The binder covers a surface of a CBS domain-containing protein formed mainly by a helix, rich in aromatic and arginine side chains, and the neighbouring loops, which mix hydrophobic and polar groups. The binder is a three-helix miniprotein of 67 residues.

Target sequence: MSHREFGDQRIIRVRDVMMDAYAMVEGVMTVADAIVIAKQRQVKALIVNKRNADDEYGIVLMNDIAKQVLAQDRSPKRTNIYEIMTKPALSVNASMDVRYCARLFERFGISRAPVIEDGKVLGMVSYNNIVLNGMLHD

Starting binder: PKLLEQLADPKYDKEEVGKVIIRQLNMLMAEIKDLPGGKEVAGQLNGLKKRLEAAVKKAQAIKAALK

Backbone model:
Amino acid sequence: MSHREFGDQRIIRVRDVMMDAYAMVEGVMTVADAIVIAKQRQVKALIVNKRNADDEYGIVLMNDIAKQVLAQDRSPKRTNIYEIMTKPALSVNASMDVRYCARLFERFGISRAPVIEDGKVLGMVSYNNIVLNGMLHD
Amino acid sequence: PKLLEQLADPKYDKEEVGKVIIRQLNMLMAEIKDLPGGKEVAGQLNGLKKRLEAAVKKAQAIKAALK
Repeated sequence: MSHREFGDQRIIRVRDVMMDAYAMVEGVMTVADAIVIAKQRQVKALIVNKRNADDEYGIVLMNDIAKQVLAQDRSPKRTNIYEIMTKPALSVNASMDVRYCARLFERFGISRAPVIEDGKVLGMVSYNNIVLNGMLHD
Repeated sequence: PKLLEQLADPKYDKEEVGKVIIRQLNMLMAEIKDLPGGKEVAGQLNGLKKRLEAAVKKAQAIKAALK
């Protein structure tokens, strides 16, 4: 019954596999408050909301918090998300072929990215999503 | 540190980090454009590149205004 692998007629796209948990936060939120949200919602990433229509989304991964706050002896209660976020977030399209999404991840040394279309966050996609949901189908 | 982490770090010049990121996007686009379905993805990456270019220009204009 399995009939779909990479190279099949049907293209497997980011939207078909994206399932990573994420939360939206504001840049002015403290790292301490963001950790509480990340813990409660068991997320892999925090996406930082745009401040206006002409702004870009930001992103904070859990290891960014460890590297930029803990390893730097900074206080989570006195550090804001905007101080450690990557902005603009490197994102992928929902229609992107996962083969090339994986190449993008490898080139930039990342394991996950927000899925953004028409200025809206549709989800998060990771290597784990691509492998587990995208490579072997029945 | 990884390239995208450098973009967030104030000790790195965001313009220079942005230029490296743009170069990597151009290289990836060139690698895939002739592969199956690669032209469509190269177009998507070009869109991402243009957004990054705009963001870097905004950061440079703010820095120049503060000198």

Each step makes a mutation in the working design, the highest-ranked binder so far. All structures and effects come from comparing computed models of the complex, and none is measured.

## Step 1: Gln44Thr

What does Gln44Thr do in the binder's third helix?

Prediction: The variant ranks lower. Glutamine lies against target Asn93 and Met96 and hydrogen-bonds to Ser95, whereas threonine engages only Asn93, probably for lack of reach. Binder Glu40 also loses its salt bridge to target Arg13, and binder Arg51 its hydrogen bond to target Ser91.

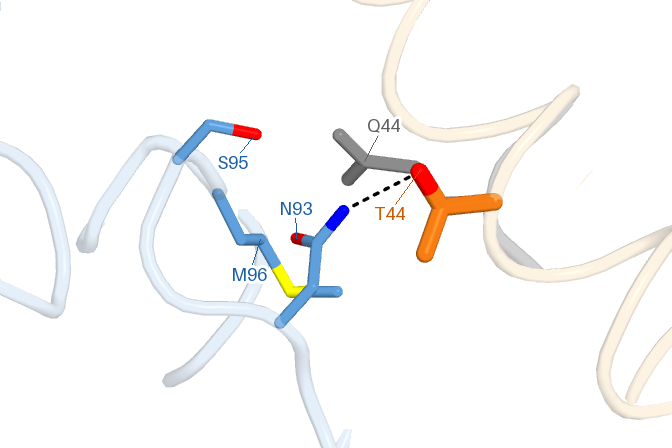
Gln44Thr, with the old side chain gray, the new one orange, and target Asn93, Ser95 and Met96 blue. In every panel, a dashed line is a polar contact in that particular model; the text goes by what most predictions agree on, which may be fewer bonds.

## Step 2: Gln24Glu

How does Gln24Glu, which adds a negative charge to the second helix, fare?

Prediction: It is predicted to be neutral. A hydrogen bond to target Arg107 becomes a salt bridge, and contact with target Phe108 persists. The exchange seems even, and glutamine stays.

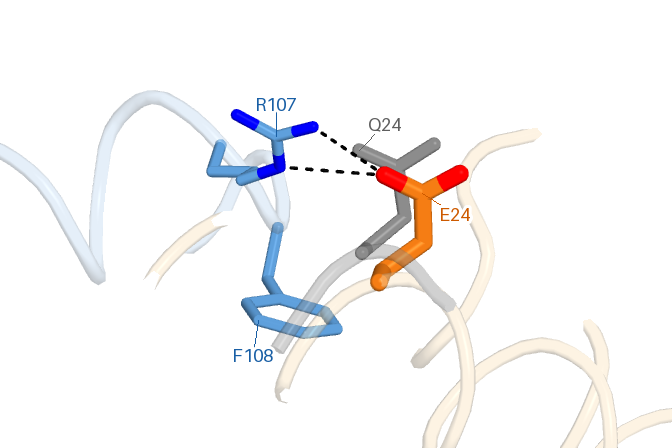
Gln24Glu beside target Arg107 and Phe108.

## Step 3: Glu31Gln

What if Glu31Gln removes a charge from the same helix?

Prediction: The ranking hardly moves. The salt bridge to target Arg107 disappears and glutamine only grazes target Arg103 and Arg107, suggesting that this bridge is dispensable.

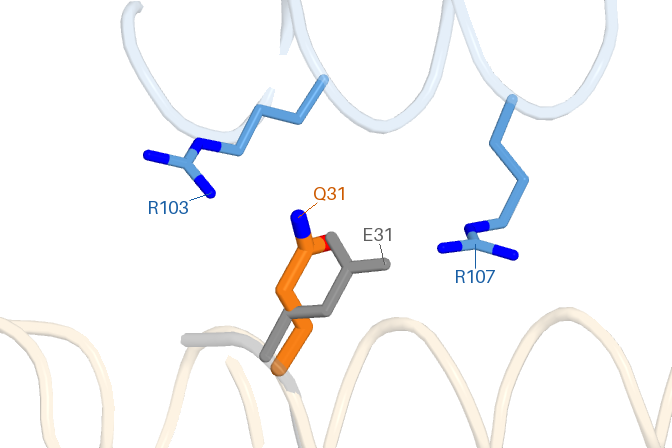
Glu31Gln with target Arg103 and Arg107.

## Step 4: Gln44Val

How does a small hydrophobic side chain, Gln44Val, suit the third helix?

Prediction: It is predicted to impair binding. Valine still meets target Asn93 and Met96, but the hydrogen bond to Ser95 goes, as does the one from binder Arg51 to target Ser91. Like threonine, it may be too short.

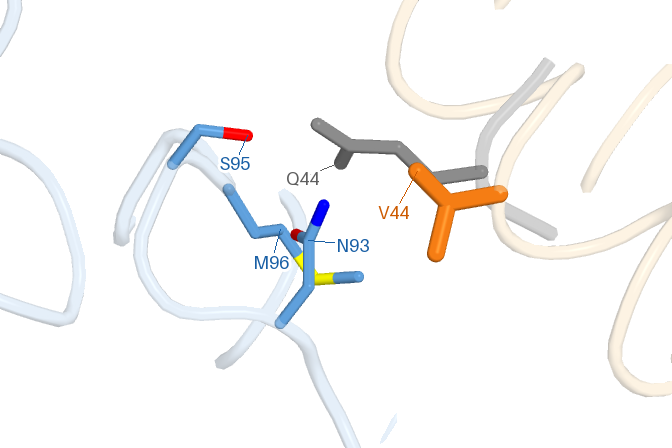
Gln44Val near target Asn93, Ser95 and Met96.

## Step 5: Pro36Trp

What follows from Pro36Trp, in the loop between the second and third helices?

Prediction: The variant ranks about level with the working design. Tryptophan adds contact with target Ile11 and Arg99 to no evident benefit, while the backbone hydrogen bonds to target Arg99 and Tyr100 remain.

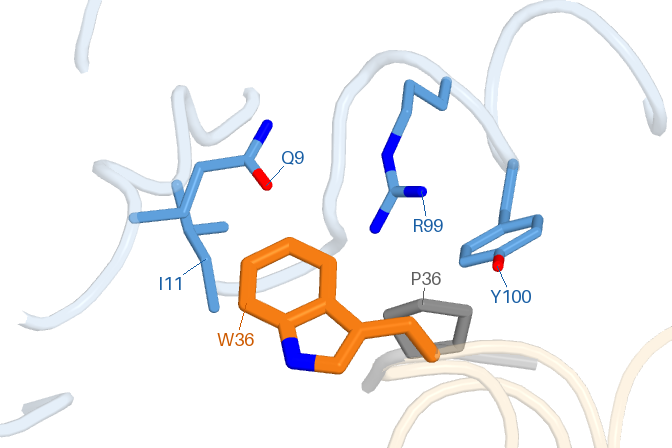
Pro36Trp among target Gln9, Ile11, Arg99 and Tyr100.

## Step 6: Pro36Ala

And what of a small residue there, Pro36Ala?

Prediction: This too is predicted to be neutral. Alanine keeps the same hydrogen bonds to target Arg99 and Tyr100, so the position appears to work through its backbone.

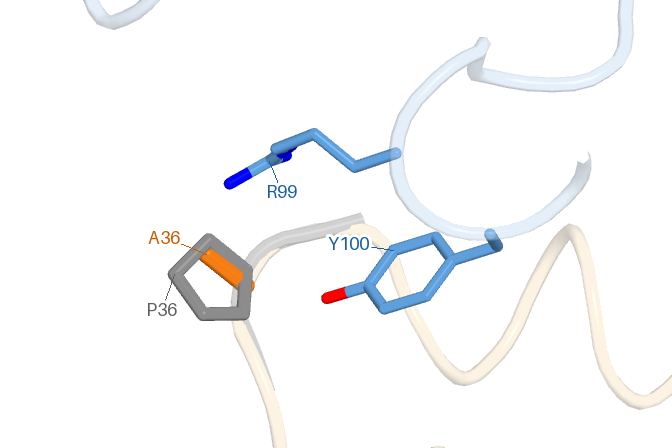
Pro36Ala beside target Arg99 and Tyr100.

## Step 7: Leu52Val

Does shortening a third-helix side chain with Leu52Val matter?

Prediction: Little change in binding is expected. Leucine rests on target Pro88, while valine makes no lasting contact. A new hydrogen bond from binder Arg51 to the backbone of target Ala89 may compensate.

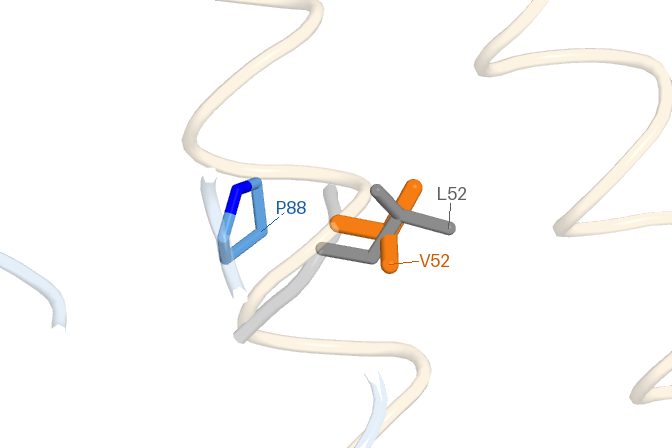
Leu52Val with target Pro88.

## Step 8: Leu52Pro

What does Leu52Pro do at the same site?

Prediction: It is predicted to be strongly deleterious. The binder can no longer be placed reliably, so what replaces leucine's contact with target Pro88 is unknown. Proline lacks the backbone amide hydrogen that a helix uses, and plausibly disrupts this one.

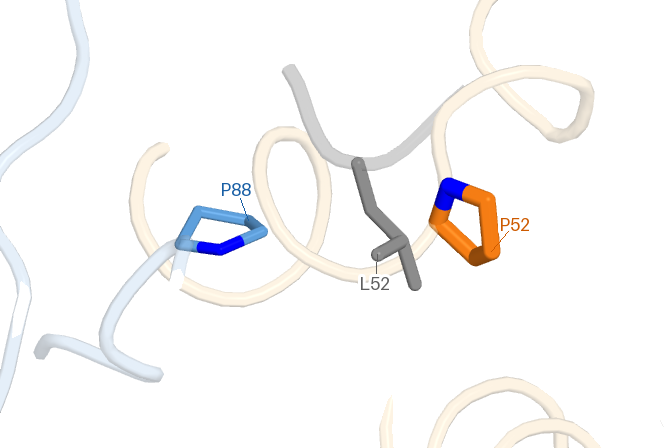
Leu52Pro near target Pro88, with the variant laid onto the earlier design's pose.

## Step 9: Leu35Glu

How does the loop after the second helix respond to Leu35Glu?

Prediction: The rank is essentially unchanged. Leucine's nonpolar contact with target Tyr100 gives way to a hydrogen bond with it and a salt bridge to target Arg103, which binder Ile32 now also touches. These contacts seem to substitute adequately.

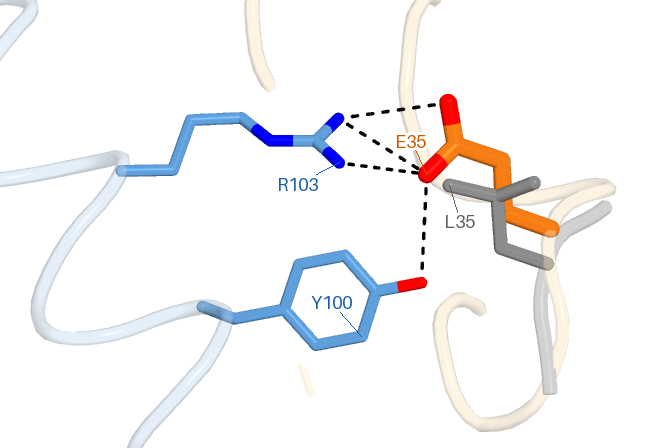
Leu35Glu with target Tyr100 and Arg103.

## Step 10: Gln44Leu

Where does Gln44Leu place the design?

Prediction: It ranks about the same. Leucine keeps contact with target Asn93 and Met96 without bonding to Ser95. Set beside threonine and valine, this suggests that reach matters more than that hydrogen bond.

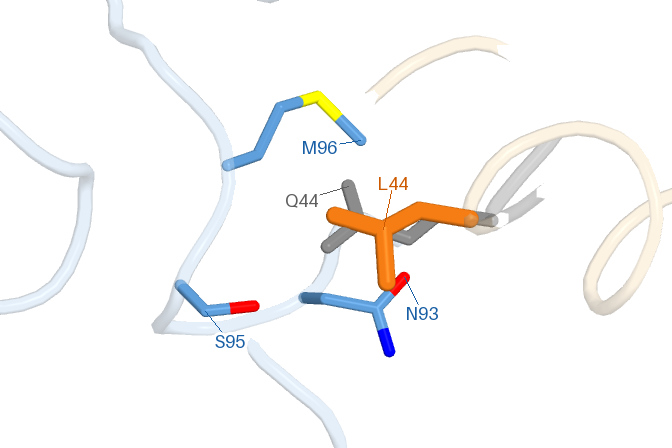
Gln44Leu beside target Asn93, Ser95 and Met96.

## Step 11: Leu4Pro

What is the effect of Leu4Pro, near the start of the first helix?

Prediction: The mutation is predicted to be neutral. Proline retains target Phe108 and Ile110, gives up Leu90 and gains a backbone hydrogen bond to Thr86, while binder Leu45 loses touch with target Leu104. Helices often tolerate proline in their first turn, which may apply here.

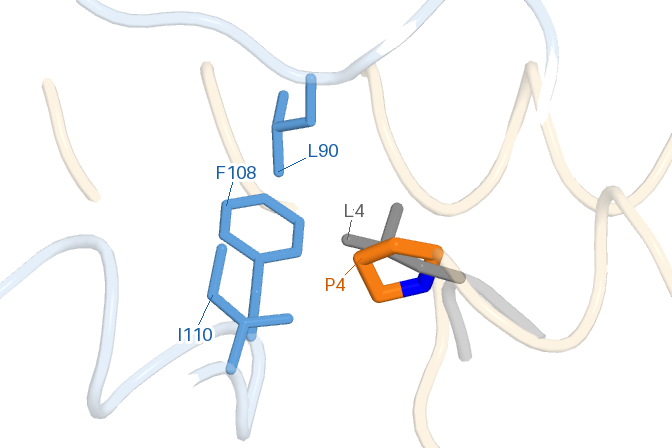
Leu4Pro among target Leu90, Phe108 and Ile110.

## Step 12: Val41Gln

What happens when Val41Gln puts an amide early in the third helix?

Prediction: The variant ranks far lower. Valine sits against target Met96 and Tyr100. Glutamine leaves Tyr100 and bonds to the backbone of target Ser91 and Asn93, and the binder shifts. Despite some new contacts, binder Pro36, Glu40 and Gln44 lose their links to target Tyr100, Arg13 and Ser95, respectively. A compact hydrophobic residue probably keeps this region seated.

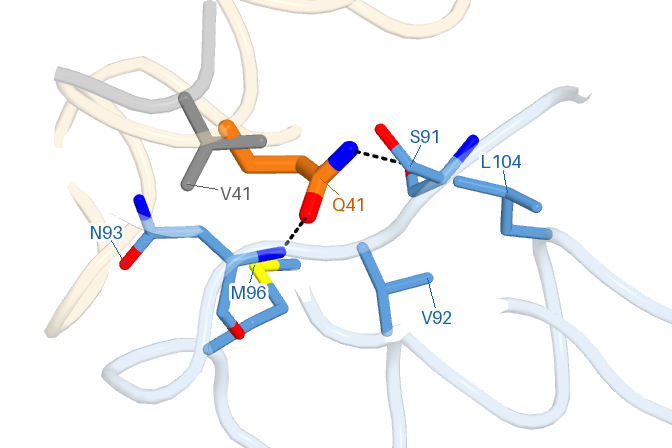
Val41Gln with target Ser91, Val92, Asn93, Met96 and Leu104, the old binder laid onto the new pose.

## Step 13: Leu35Ile

Does exchanging leucine for its isomer, Leu35Ile, make a difference?

Prediction: It is predicted to impair binding severely. Leucine leans on target Tyr100, but isoleucine scarcely reaches it or Arg103. Since glutamate engages both and is tolerated, lost contact may be the cause, though it does not fully explain so large a drop.

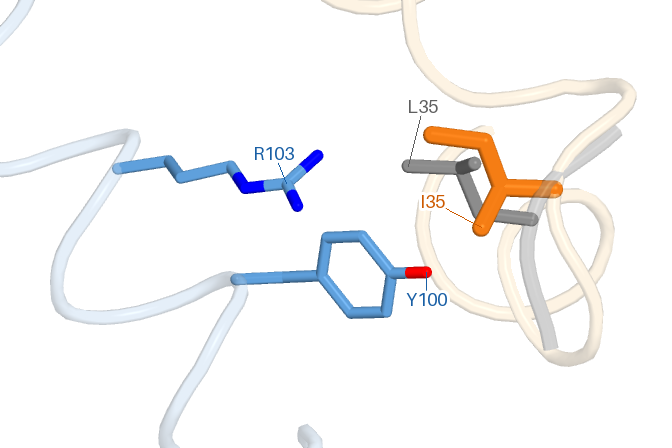
Leu35Ile near target Tyr100 and Arg103.

## Step 14: Gln44Ser

How does the small, polar substitution Gln44Ser compare?

Prediction: It is predicted to be deleterious. Serine hydrogen-bonds to target Asn93 but lets go of Ser95 and Met96. As with threonine, binder Glu40 and Arg51 lose their bonds to target Arg13 and Ser91, again pointing to a need for length.

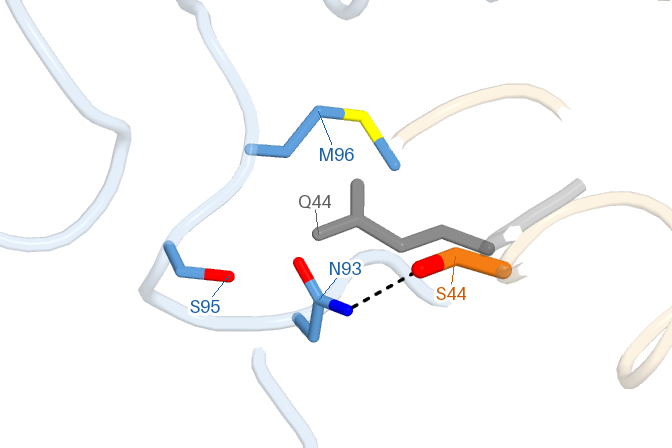
Gln44Ser with target Asn93, Ser95 and Met96.

## Step 15: Lys2Asn

What does Lys2Asn do near the binder's amino terminus?

Prediction: It is predicted to improve binding, and it enters the working design. Asparagine keeps the hydrogen bond to the backbone of target Gly109 without lying against that residue as lysine does, and binder Leu4 loses contact with target Phe108. These contacts do not explain the gain.

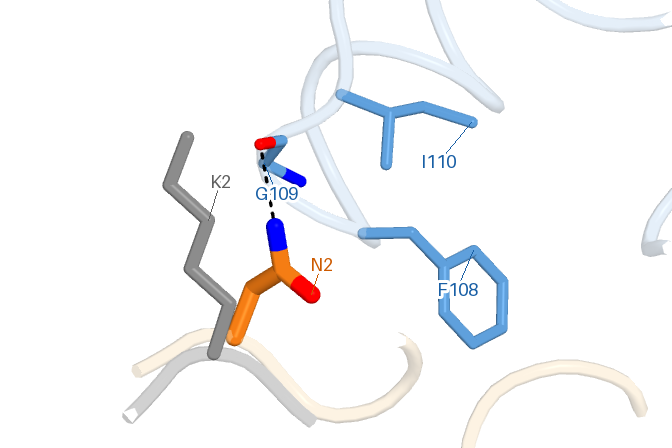
Lys2Asn beside target Phe108, Gly109 and Ile110.

## Step 16: Ile32Tyr

With Lys2Asn in place, how does Ile32Tyr fare in the second helix?

Prediction: The variant ranks lower. Tyrosine keeps isoleucine's contact with target Tyr100 and adds Arg103, but binder Leu28 parts from target Leu104, and binder Glu31 loses a salt bridge to target Arg103. The bulky ring may crowd its neighbours.

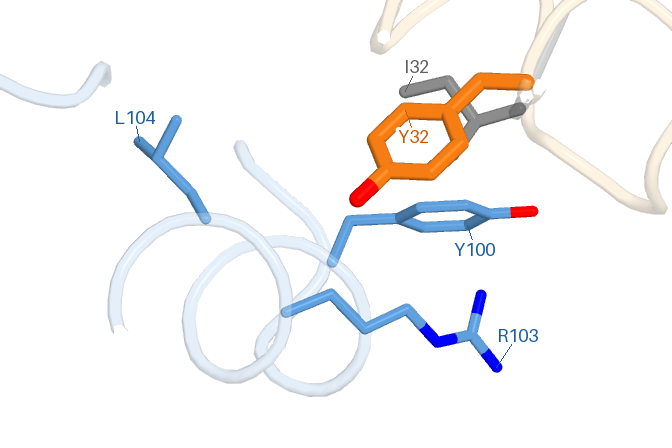
Ile32Tyr among target Tyr100, Arg103 and Leu104.

## Step 17: Leu28Asn

What comes of Leu28Asn, one helical turn earlier?

Prediction: Weaker binding is predicted. Leucine nestles against target Leu104 and Arg107, which asparagine only brushes. Binder Gln24 also loses its hydrogen bond to target Arg107, although binder Ile32 gains contact with target Arg103. A short amide is probably a poor partner for this nonpolar patch.

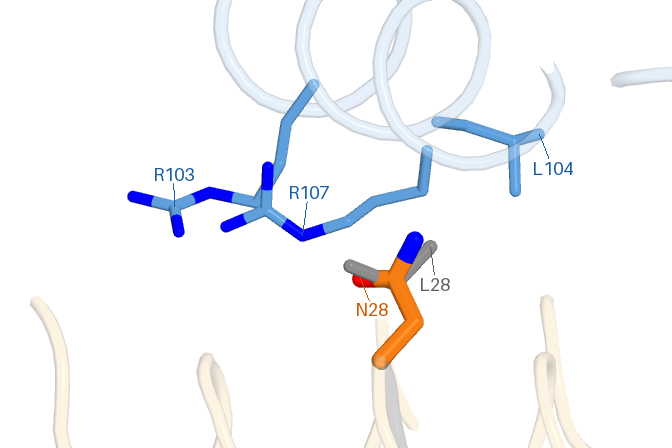
Leu28Asn near target Arg103, Leu104 and Arg107.

## Step 18: Arg51Tyr

What if Arg51Tyr trades a charge for a ring in the third helix?

Prediction: The effect is predicted to be neutral. Arginine's salt bridge to target Glu56 and hydrogen bond to Ser91 give way to tyrosine contacts with target Glu56 and Pro88. Binder Ala55 now touches that glutamate and binder Lys58 forms a salt bridge with it, perhaps offsetting the loss.

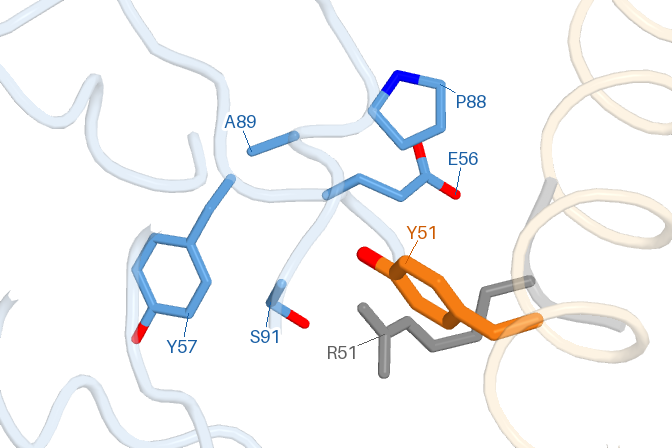
Arg51Tyr with target Glu56, Tyr57, Pro88, Ala89 and Ser91.

## Step 19: Leu52Tyr

How does the same ring do one position along, as Leu52Tyr?

Prediction: It is predicted to be beneficial and is carried forward. Tyrosine preserves leucine's contact with target Pro88 and adds hydrogen bonds to the backbone of target Pro88 and Leu90, while binder Leu4 gains contact with target Thr86. The gain likely comes from a ring that covers the proline while its hydroxyl reaches the loop backbone.

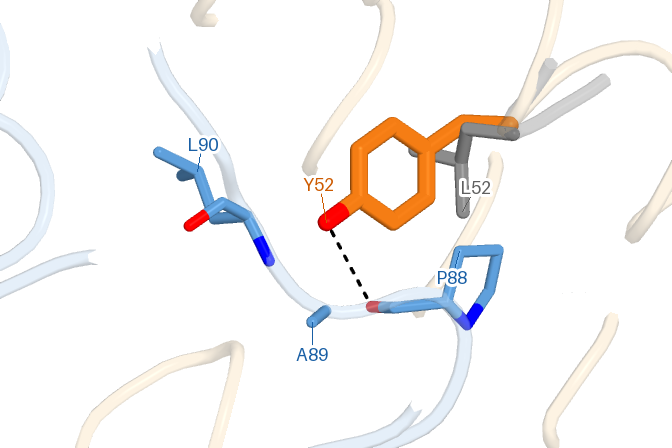
Leu52Tyr beside target Pro88, Ala89 and Leu90.

## Which design ranks highest?

The Lys2Asn/Leu52Tyr binder ranks highest, far above the start, and its interface is modelled with confidence.

Final sequence: PNLLEQLADPKYDKEEVGKVIIRQLNMLMAEIKDLPGGKEVAGQLNGLKKRYEAAVKKAQAIKAALK

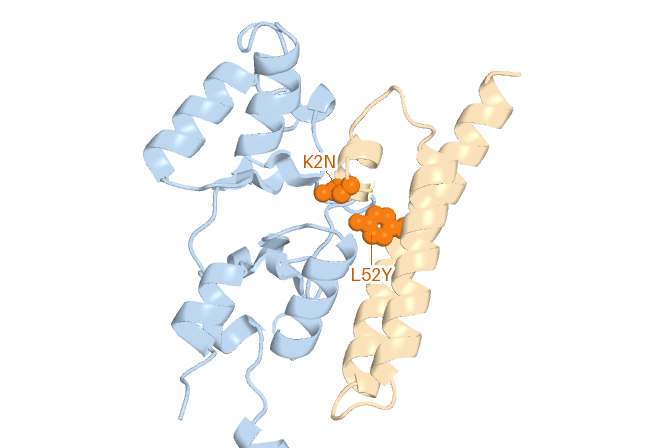
The final complex, with the target pale blue, the binder pale orange and the Lys2Asn/Leu52Tyr side chains as orange spheres.

## What does this target want from a binder?

The predictions favor hydrophobic cover for the target's Met96, Tyr100 and Leu104, supplied by binder Leu28, Ile32, Leu35 and a compact Val41. Binder position 35 also accepts glutamate, which stays engaged with the target, and position 44 appears to need the reach of glutamine or leucine. At the edges, the preferred binder residues are Asn2 and Tyr52, both hydrogen-bonded to target backbone. Binder Leu3, Ile21 and Leu25 surround target Phe108 in the model, but their importance is untested.

Binder positions 4, 24, 31, 36 and 51 tolerate the substitutions tried, and no variant with a new salt bridge from the mutated residue ranks higher. The predictions argue against short side chains at 44, polar amides at 28 or 41, tyrosine at 32, isoleucine at 35 and proline within the helix at 52.